Target, enamine/imine deaminase from Candidatus Cloacimonadota: MQSVNTHLAPAAIGPYSQGILMNNTLFISGQLGIDPRTGEMPMSFEAQANLVFNHIKSILDAASMGFAHVVKVTVYLDDMNHFSLLNDIYTRNFSAPFPAREVVEVSRLPKDAMIEIAVIAMK

Starting minibinder, 74 residues: LPPLTEEFKERLFEKAQAEAEELMEAGYTDVIVTLQNEIPAPDGKGYDVYFLAEFYRGDRLMDAELIREYQEVR

Predicted starting complex, target first:
Amino acid sequence: MQSVNTHLAPAAIGPYSQGILMNNTLFISGQLGIDPRTGEMPMSFEAQANLVFNHIKSILDAASMGFAHVVKVTVYLDDMNHFSLLNDIYTRNFSAPFPAREVVEVSRLPKDAMIEIAVIAMK
Amino acid sequence: LPPLTEEFKERLFEKAQAEAEELMEAGYTDVIVTLQNEIPAPDGKGYDVYFLAEFYRGDRLMDAELIREYQEVR
């Protein structure tokens, strides 16, 4: 079991890793739309979502993987009314065949974020 | 599809950088542009290439937008 880390994504500030690589399978912790340099978060859903995907890309890159290796995506939203905007941004990062996906509305996310995404990738 | 060459990517980056600078709103001081993703285009002839533009006011990240550039390779 190997930890995967990059300074291009928010640092792990608790008892977790940004990513864990085992048996050619990468587990990426839920990512928030936080600026990794300042810890600040932009106000809009779109900006947060774009940063979330950028952080996932950075962690994938650190494991020598890409979005094409992602097989499962879990999306947490603070408001399901953002579902169509999520899909618009999502398709700018993934192409067919799409990974398996779930989208769930939750009462609250860390730092009052609007979106959090975790992925599983395999090579 | 033939893969995008580094020359194409550099050219697209320069276009995306110029477009990001035109999108700067009053009060923004800087923009950082990075290549986000390359996706085969629906036409079967090229790629949609997405660049992330991060807009700053001083050290504060104010916005993050994707800029799409198309490149034909066939």

All structures and binding changes here are computed predictions, not measurements.

## Mutant 1

Binder Leu52 rests against target Asn54, and binder Asp63 grazes target Ser44 and Ala47. Does binding survive leucine 52 to methionine plus aspartate 63 to glutamine intact?

Result: No, predicted binding weakens sharply, and the starting design remains the baseline. The mutant cannot be placed reliably on the target, and the two mutations' effects cannot be separated.

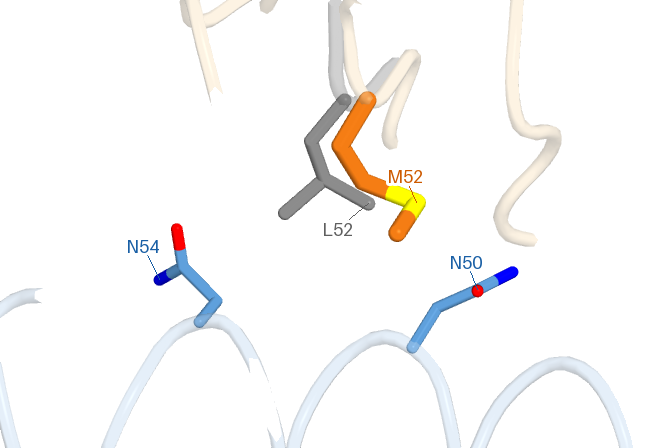
Leucine 52 to methionine, overlaid on the baseline pose, with the old side chain gray, the new one orange and target Asn50 and Asn54 blue. Each close-up shows one of several predicted models, with close polar atoms joined by dashes; a bond that most other predictions lack is treated as absent in the text.

## Mutant 2

Binder Ile39, on the first strand, lies against target Arg92 and Asn93. Is the interaction likely to be reinforced by isoleucine 39 to aspartate?

Result: No, it is predicted to be badly undermined. No dependable complex emerges. Despite the nearby arginine's positive charge, this spot probably needs nonpolar bulk more than a short acidic group.

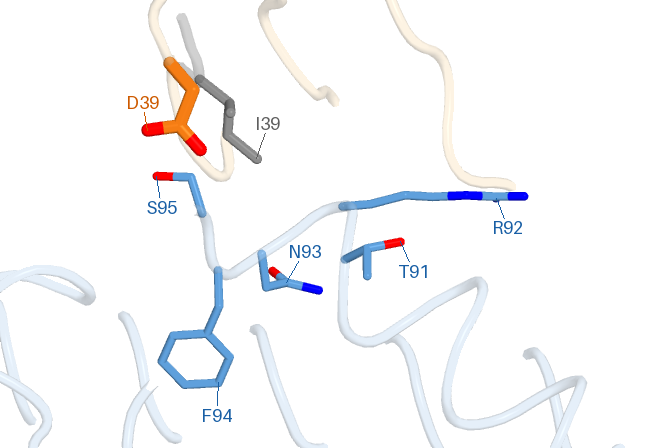
Isoleucine 39 to aspartate, overlaid on the baseline pose near target Arg92 and Asn93.

## Mutant 3

On the binder's second strand, Tyr50 contacts target Arg92 and Glu54 contacts target Leu51. What's the likely effect of tyrosine 50 to alanine plus glutamate 54 to phenylalanine?

Result: A large predicted loss in binding. The binder's placement becomes uncertain. Removing one aromatic ring, adding another, or both could be responsible.

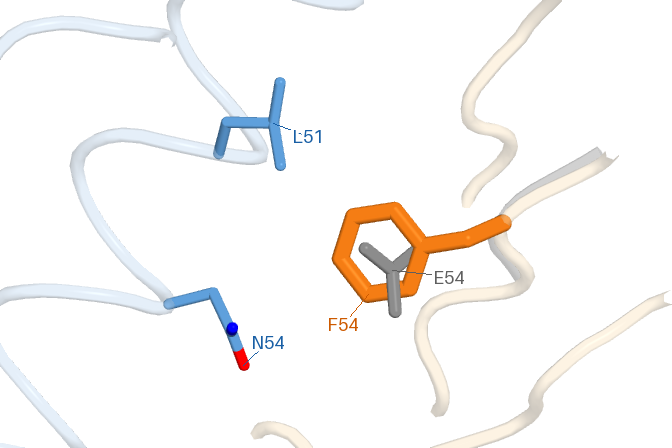
Glutamate 54 to phenylalanine, beside target Leu51 and Asn54.

## Mutant 4

Binder Leu35 brushes target Lys57, while binder Leu61 sits against target Asp35 and Leu51. Which tag fits leucine 35 to glutamine plus leucine 61 to histidine: better, worse or tie?

Result: Worse, by a wide predicted margin. No clear binding arrangement remains. Both mutations add polarity, which may disturb packing at the interface or within the binder.

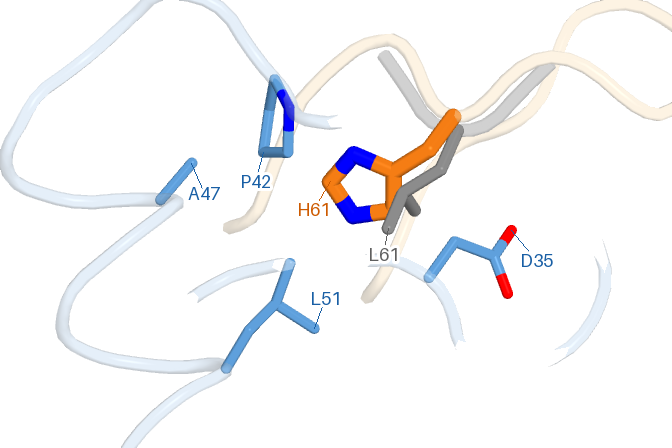
Leucine 61 to histidine, overlaid on the baseline pose near target Asp35 and Leu51.

## Mutant 5

Binder Gln36, on the first strand, contacts target Asn54 and hydrogen-bonds to target Asn93. Is glutamine 36 to tyrosine an upgrade or a downgrade?

Result: A large predicted upgrade, and the new baseline. Tyr36 keeps both interactions, reaches target Lys57 and hydrogen-bonds to the backbone of target Phe53. A ring with a polar tip seems to fill this site more fully.

Binder Asn37 gains a hydrogen bond to the target's Arg92 backbone but loses its packing against target Phe67 and Asn93. Binder Glu54 no longer leans on target Leu51.

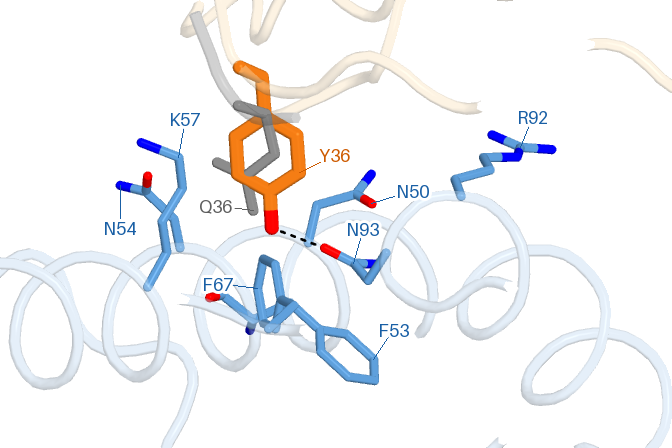
Glutamine 36 to tyrosine, among target Phe53, Asn54, Lys57 and Asn93.

## Mutant 6

Neither Lys15, in the binder's first helix, nor Arg68, on its third strand, touches the target consistently. Does binding survive lysine 15 to glutamate plus arginine 68 to valine intact?

Result: No, modelled binding weakens greatly. The mutant has no reliable docked position, a loss that the interface contacts do not explain.

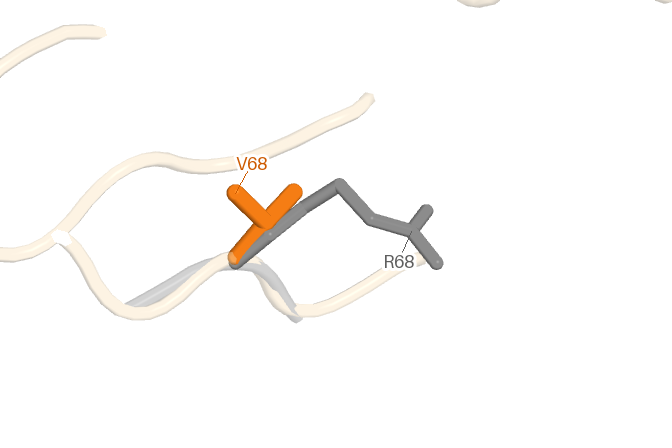
Arginine 68 to valine, overlaid on the baseline pose, with no target residue close enough to draw.

## Mutant 7

Binder Ile39 meets target Arg92 and Asn93, and binder Leu61 meets target Asp35 and Leu51. Is the interaction likely to be reinforced by isoleucine 39 to methionine plus leucine 61 to tyrosine?

Result: No, it is expected to be severely undermined. The complex is too uncertain to assign contacts. Tyrosine may be too bulky here, but the methionine could also be at fault.

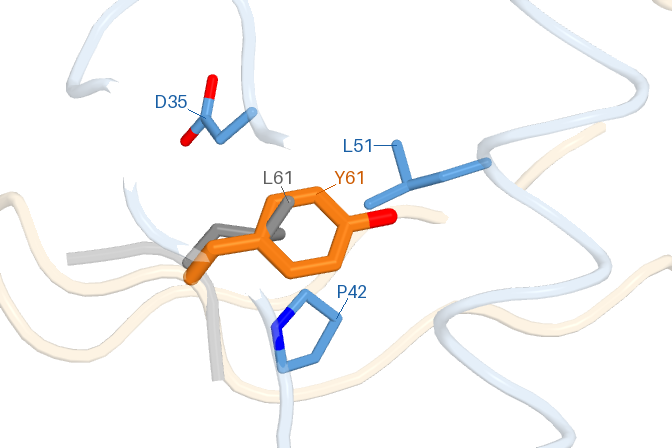
Leucine 61 to tyrosine, near target Asp35, Pro42 and Leu51.

## Mutant 8

Binder Met62, on the third strand, only skims target Pro42. What's the likely effect of methionine 62 to valine?

Result: No real change in predicted binding, so the baseline keeps methionine. Valine makes the same glancing contact, suggesting that this side chain contributes little.

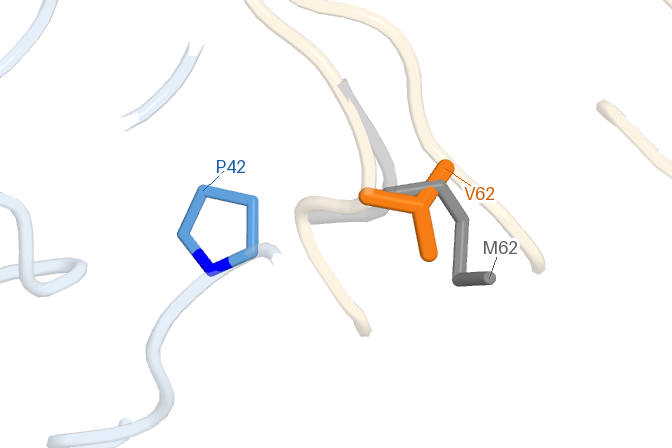
Methionine 62 to valine, beside target Pro42.

## Mutant 9

Binder Asp63 lightly touches target Ser44 and Ala47. Is aspartate 63 to isoleucine better, worse or a tie?

Result: Far worse in the prediction. No convincing bound arrangement appears. Such faint contacts do not account for this, though aspartate might support the local shape of the binder's third strand.

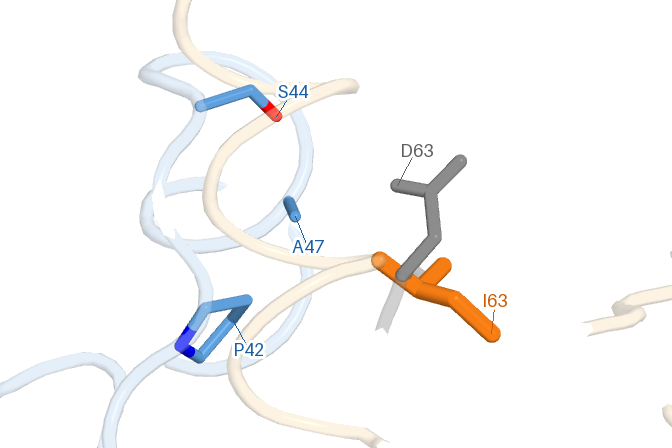
Aspartate 63 to isoleucine, overlaid on the baseline pose near target Pro42, Ser44 and Ala47.

## Mutant 10

Binder Ile39 rests on target Arg92 and Asn93, while binder Glu65 grazes target Asn50. Is isoleucine 39 to leucine plus glutamate 65 to isoleucine an upgrade or a downgrade?

Result: A predicted upgrade, and both mutations join the baseline. Leu39 lies against target Arg92, and Ile65 brushes target Glu46 and Asn50. Binder Tyr36 now reaches target Phe67, while binder Leu66 loses its packing with target Asn50. The fit may have shifted favorably, but neither mutation can be credited alone.

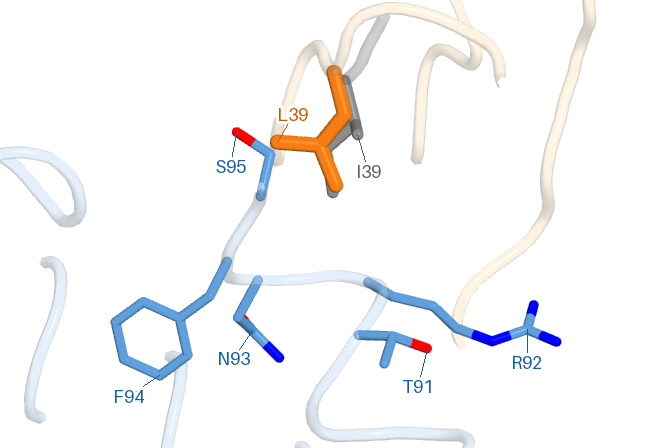
Isoleucine 39 to leucine, near target Arg92, Asn93 and Phe94.

## Mutant 11

Binder Ala64, on the third strand, nestles against target Ala47 and Leu51, and its backbone hydrogen-bonds to target Asn50. Does binding survive alanine 64 to leucine intact?

Result: No, computed binding drops steeply. Leu64 keeps the hydrogen bond and presses on target Asn50 and Leu51, but leaves Ala47. Packing is also lost between binder Leu61 and target Leu51, and between binder Tyr36 and target Phe67. The larger side chain probably wedges the surfaces apart.

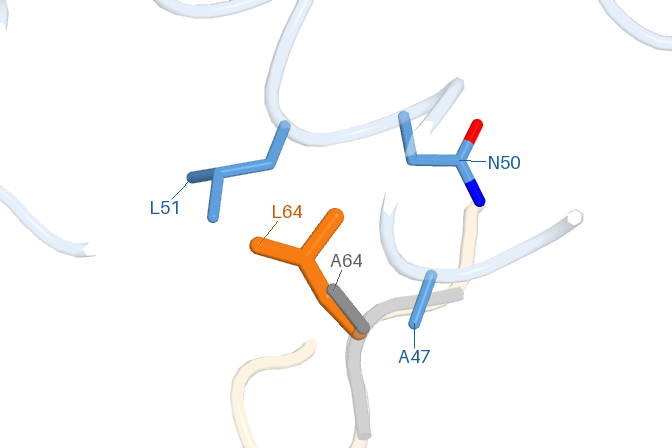
Alanine 64 to leucine, beside target Ala47, Asn50 and Leu51.

## Mutant 12

Binder Tyr36 contacts target Phe53, Asn54, Lys57, Phe67 and Asn93, hydrogen-bonding to the last. Is the interaction likely to be reinforced by tyrosine 36 to isoleucine?

Result: No, it is predicted to be strongly undermined. Of those partners, Ile36 retains only Lys57, although binder Leu66 regains target Asn50. Isoleucine presumably lacks the reach and hydrogen bonding that suit this site.

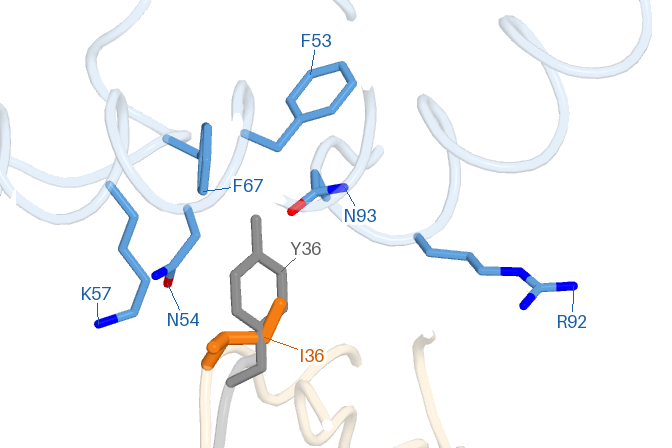
Tyrosine 36 to isoleucine, among target Phe53, Lys57, Phe67 and Asn93.

## Mutant 13

The baseline still has Tyr36 against target Phe53, Asn54, Lys57 and Phe67, with its hydrogen bond to target Asn93. What's the likely effect of tyrosine 36 to histidine?

Result: A predicted gain in binding, making this the baseline. His36 lies against the same four residues and hydrogen-bonds to both target Asn54 and Asn93. Binder Asn37 regains target Phe67, and binder Leu66 regains target Asn50. Histidine's two ring nitrogens plausibly let it bridge the asparagines while preserving flat ring packing.

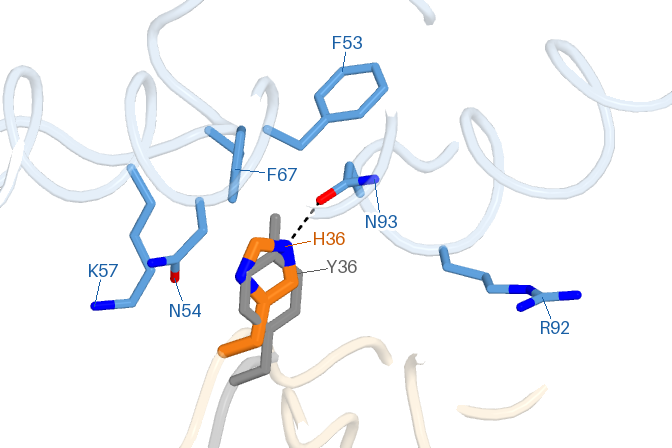
Tyrosine 36 to histidine, among target Phe53, Asn54, Phe67 and Asn93.

## Mutant 14

Binder His36 links target Asn54 and Asn93, while binder Asp63 skims target Pro42, Ser44 and Ala47. Which tag fits histidine 36 to valine plus aspartate 63 to valine: better, worse or tie?

Result: Worse, with a large predicted loss. The binder finds no dependable placement. Either mutation could suffice, since the chemically similar isoleucine fares poorly at each position alone.

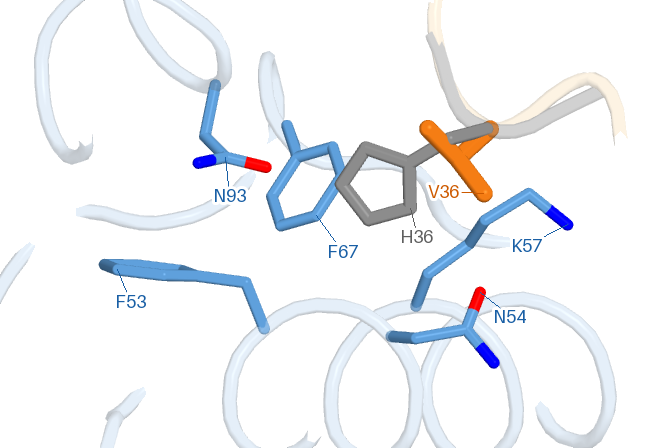
Histidine 36 to valine, overlaid on the baseline pose near target Asn54, Lys57 and Asn93.

## Mutant 15

Binder Asn37 touches target Phe67 and hydrogen-bonds to the backbone of target Arg92 and Asn93. Is asparagine 37 to tyrosine an upgrade or a downgrade?

Result: A major predicted downgrade. The bound arrangement becomes unreliable. A large ring probably cannot fit where the compact amide reaches the target's backbone.

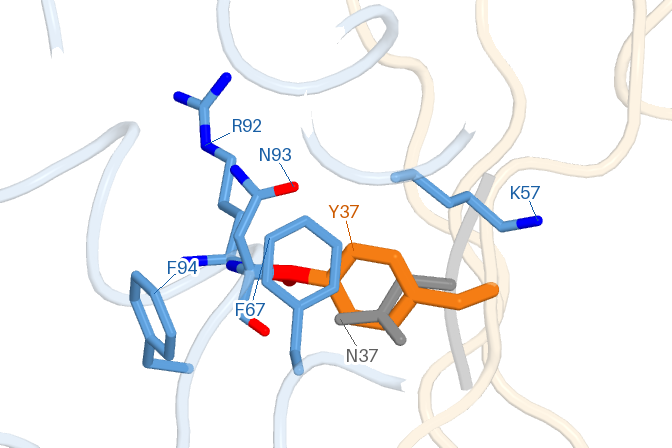
Asparagine 37 to tyrosine, near target Phe67, Arg92 and Asn93.

## Mutant 16

Binder Leu39 now lies against target Arg92, Asn93 and Phe94. Asp59, in a binder loop, grazes target Asp35 and Thr38. Does binding survive leucine 39 to alanine plus aspartate 59 to proline intact?

Result: No, predicted binding weakens. Ala39 merely brushes target Ser95, as Pro59 does target Thr38, while binder Tyr56 adds packing against target Arg37. Lost bulk at position 39 is a plausible cause, but proline may also strain the loop.

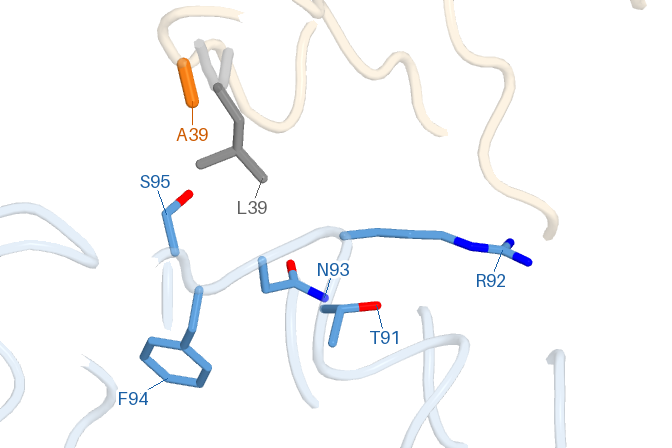
Leucine 39 to alanine, near target Arg92, Asn93, Phe94 and Ser95.

## Mutant 17

Binder Asp59 has only marginal contact with target Asp35 and Thr38. Is the interaction likely to be reinforced by aspartate 59 to asparagine?

Result: No, it is expected to stay about as it is, and the baseline keeps aspartate. Asn59 makes the same light contacts, so the charge here seems unimportant.

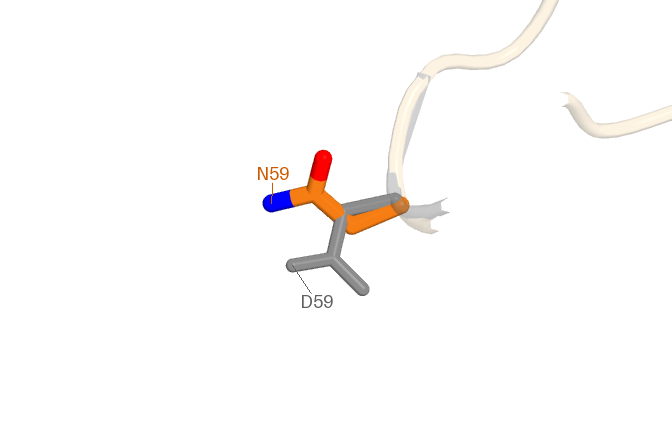
Aspartate 59 to asparagine, with no target residue close enough to draw.

## Mutant 18

Binder Ile65, on the third strand, just reaches target Glu46 and Asn50. What's the likely effect of isoleucine 65 to valine?

Result: No real change in modelled binding, and isoleucine stays. Val65 grazes only target Asn50, suggesting that the extra carbon matters little at this edge.

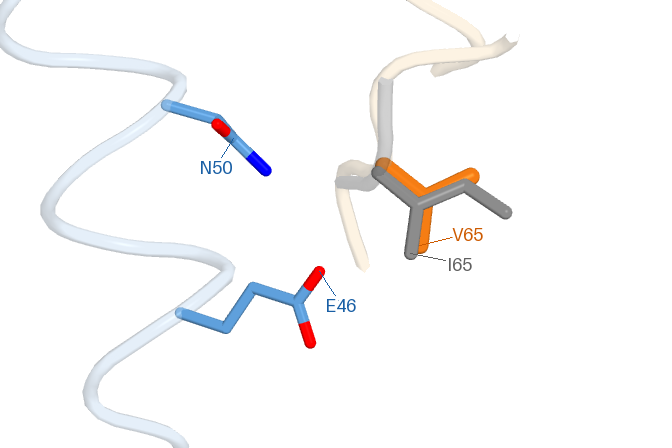
Isoleucine 65 to valine, beside target Glu46 and Asn50.

## Which design comes out ahead?

Mutant 13 is the best overall, with predicted binding far better than the start's. It differs from the start by glutamine 36 to histidine, isoleucine 39 to leucine and glutamate 65 to isoleucine.

Its sequence: LPPLTEEFKERLFEKAQAEAEELMEAGYTDVIVTLHNELPAPDGKGYDVYFLAEFYRGDRLMDAILIREYQEVR

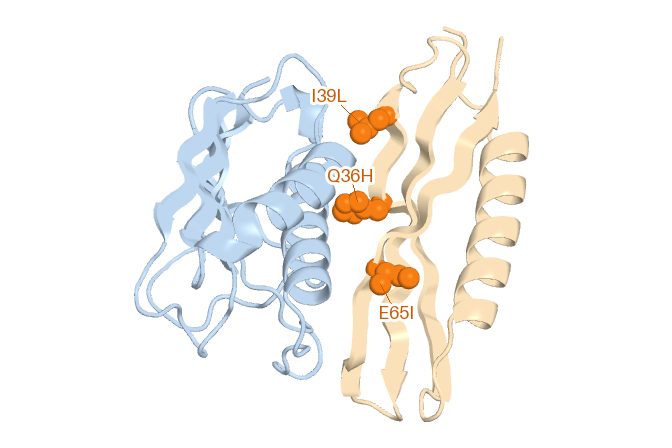
The final complex, with the target pale blue, the binder pale orange and the side chains that differ from the start as orange spheres.

## What does this target want from a binder?

On the binder's first strand, the predictions favor a hydrogen-bonding ring at position 36, with histidine ahead of tyrosine and both well ahead of glutamine or isoleucine. They favor a compact asparagine at 37, bonding to the backbone of target Arg92 and Asn93, and a branched nonpolar residue such as leucine at 39.

On the third strand, they favor a small alanine at 64 against the target helix, with Leu61 meeting target Leu51 and Leu66 meeting target Asn50 and Arg92. The best design also keeps binder Tyr50 on target Arg92, binder Leu52 on target Asn54, a hydrogen bond from binder Tyr56 to target Arg37, and a salt bridge from binder Arg60 to target Glu40. Of these positions, only 64 is tested alone.

Modest mutations at binder positions 59, 62 and 65 appear tolerated. The predictions argue against aliphatic residues at 36, a bulky ring at 37, an acid at 39, added bulk at 64, and a branched nonpolar replacement for Asp63, even though that residue hardly meets the target.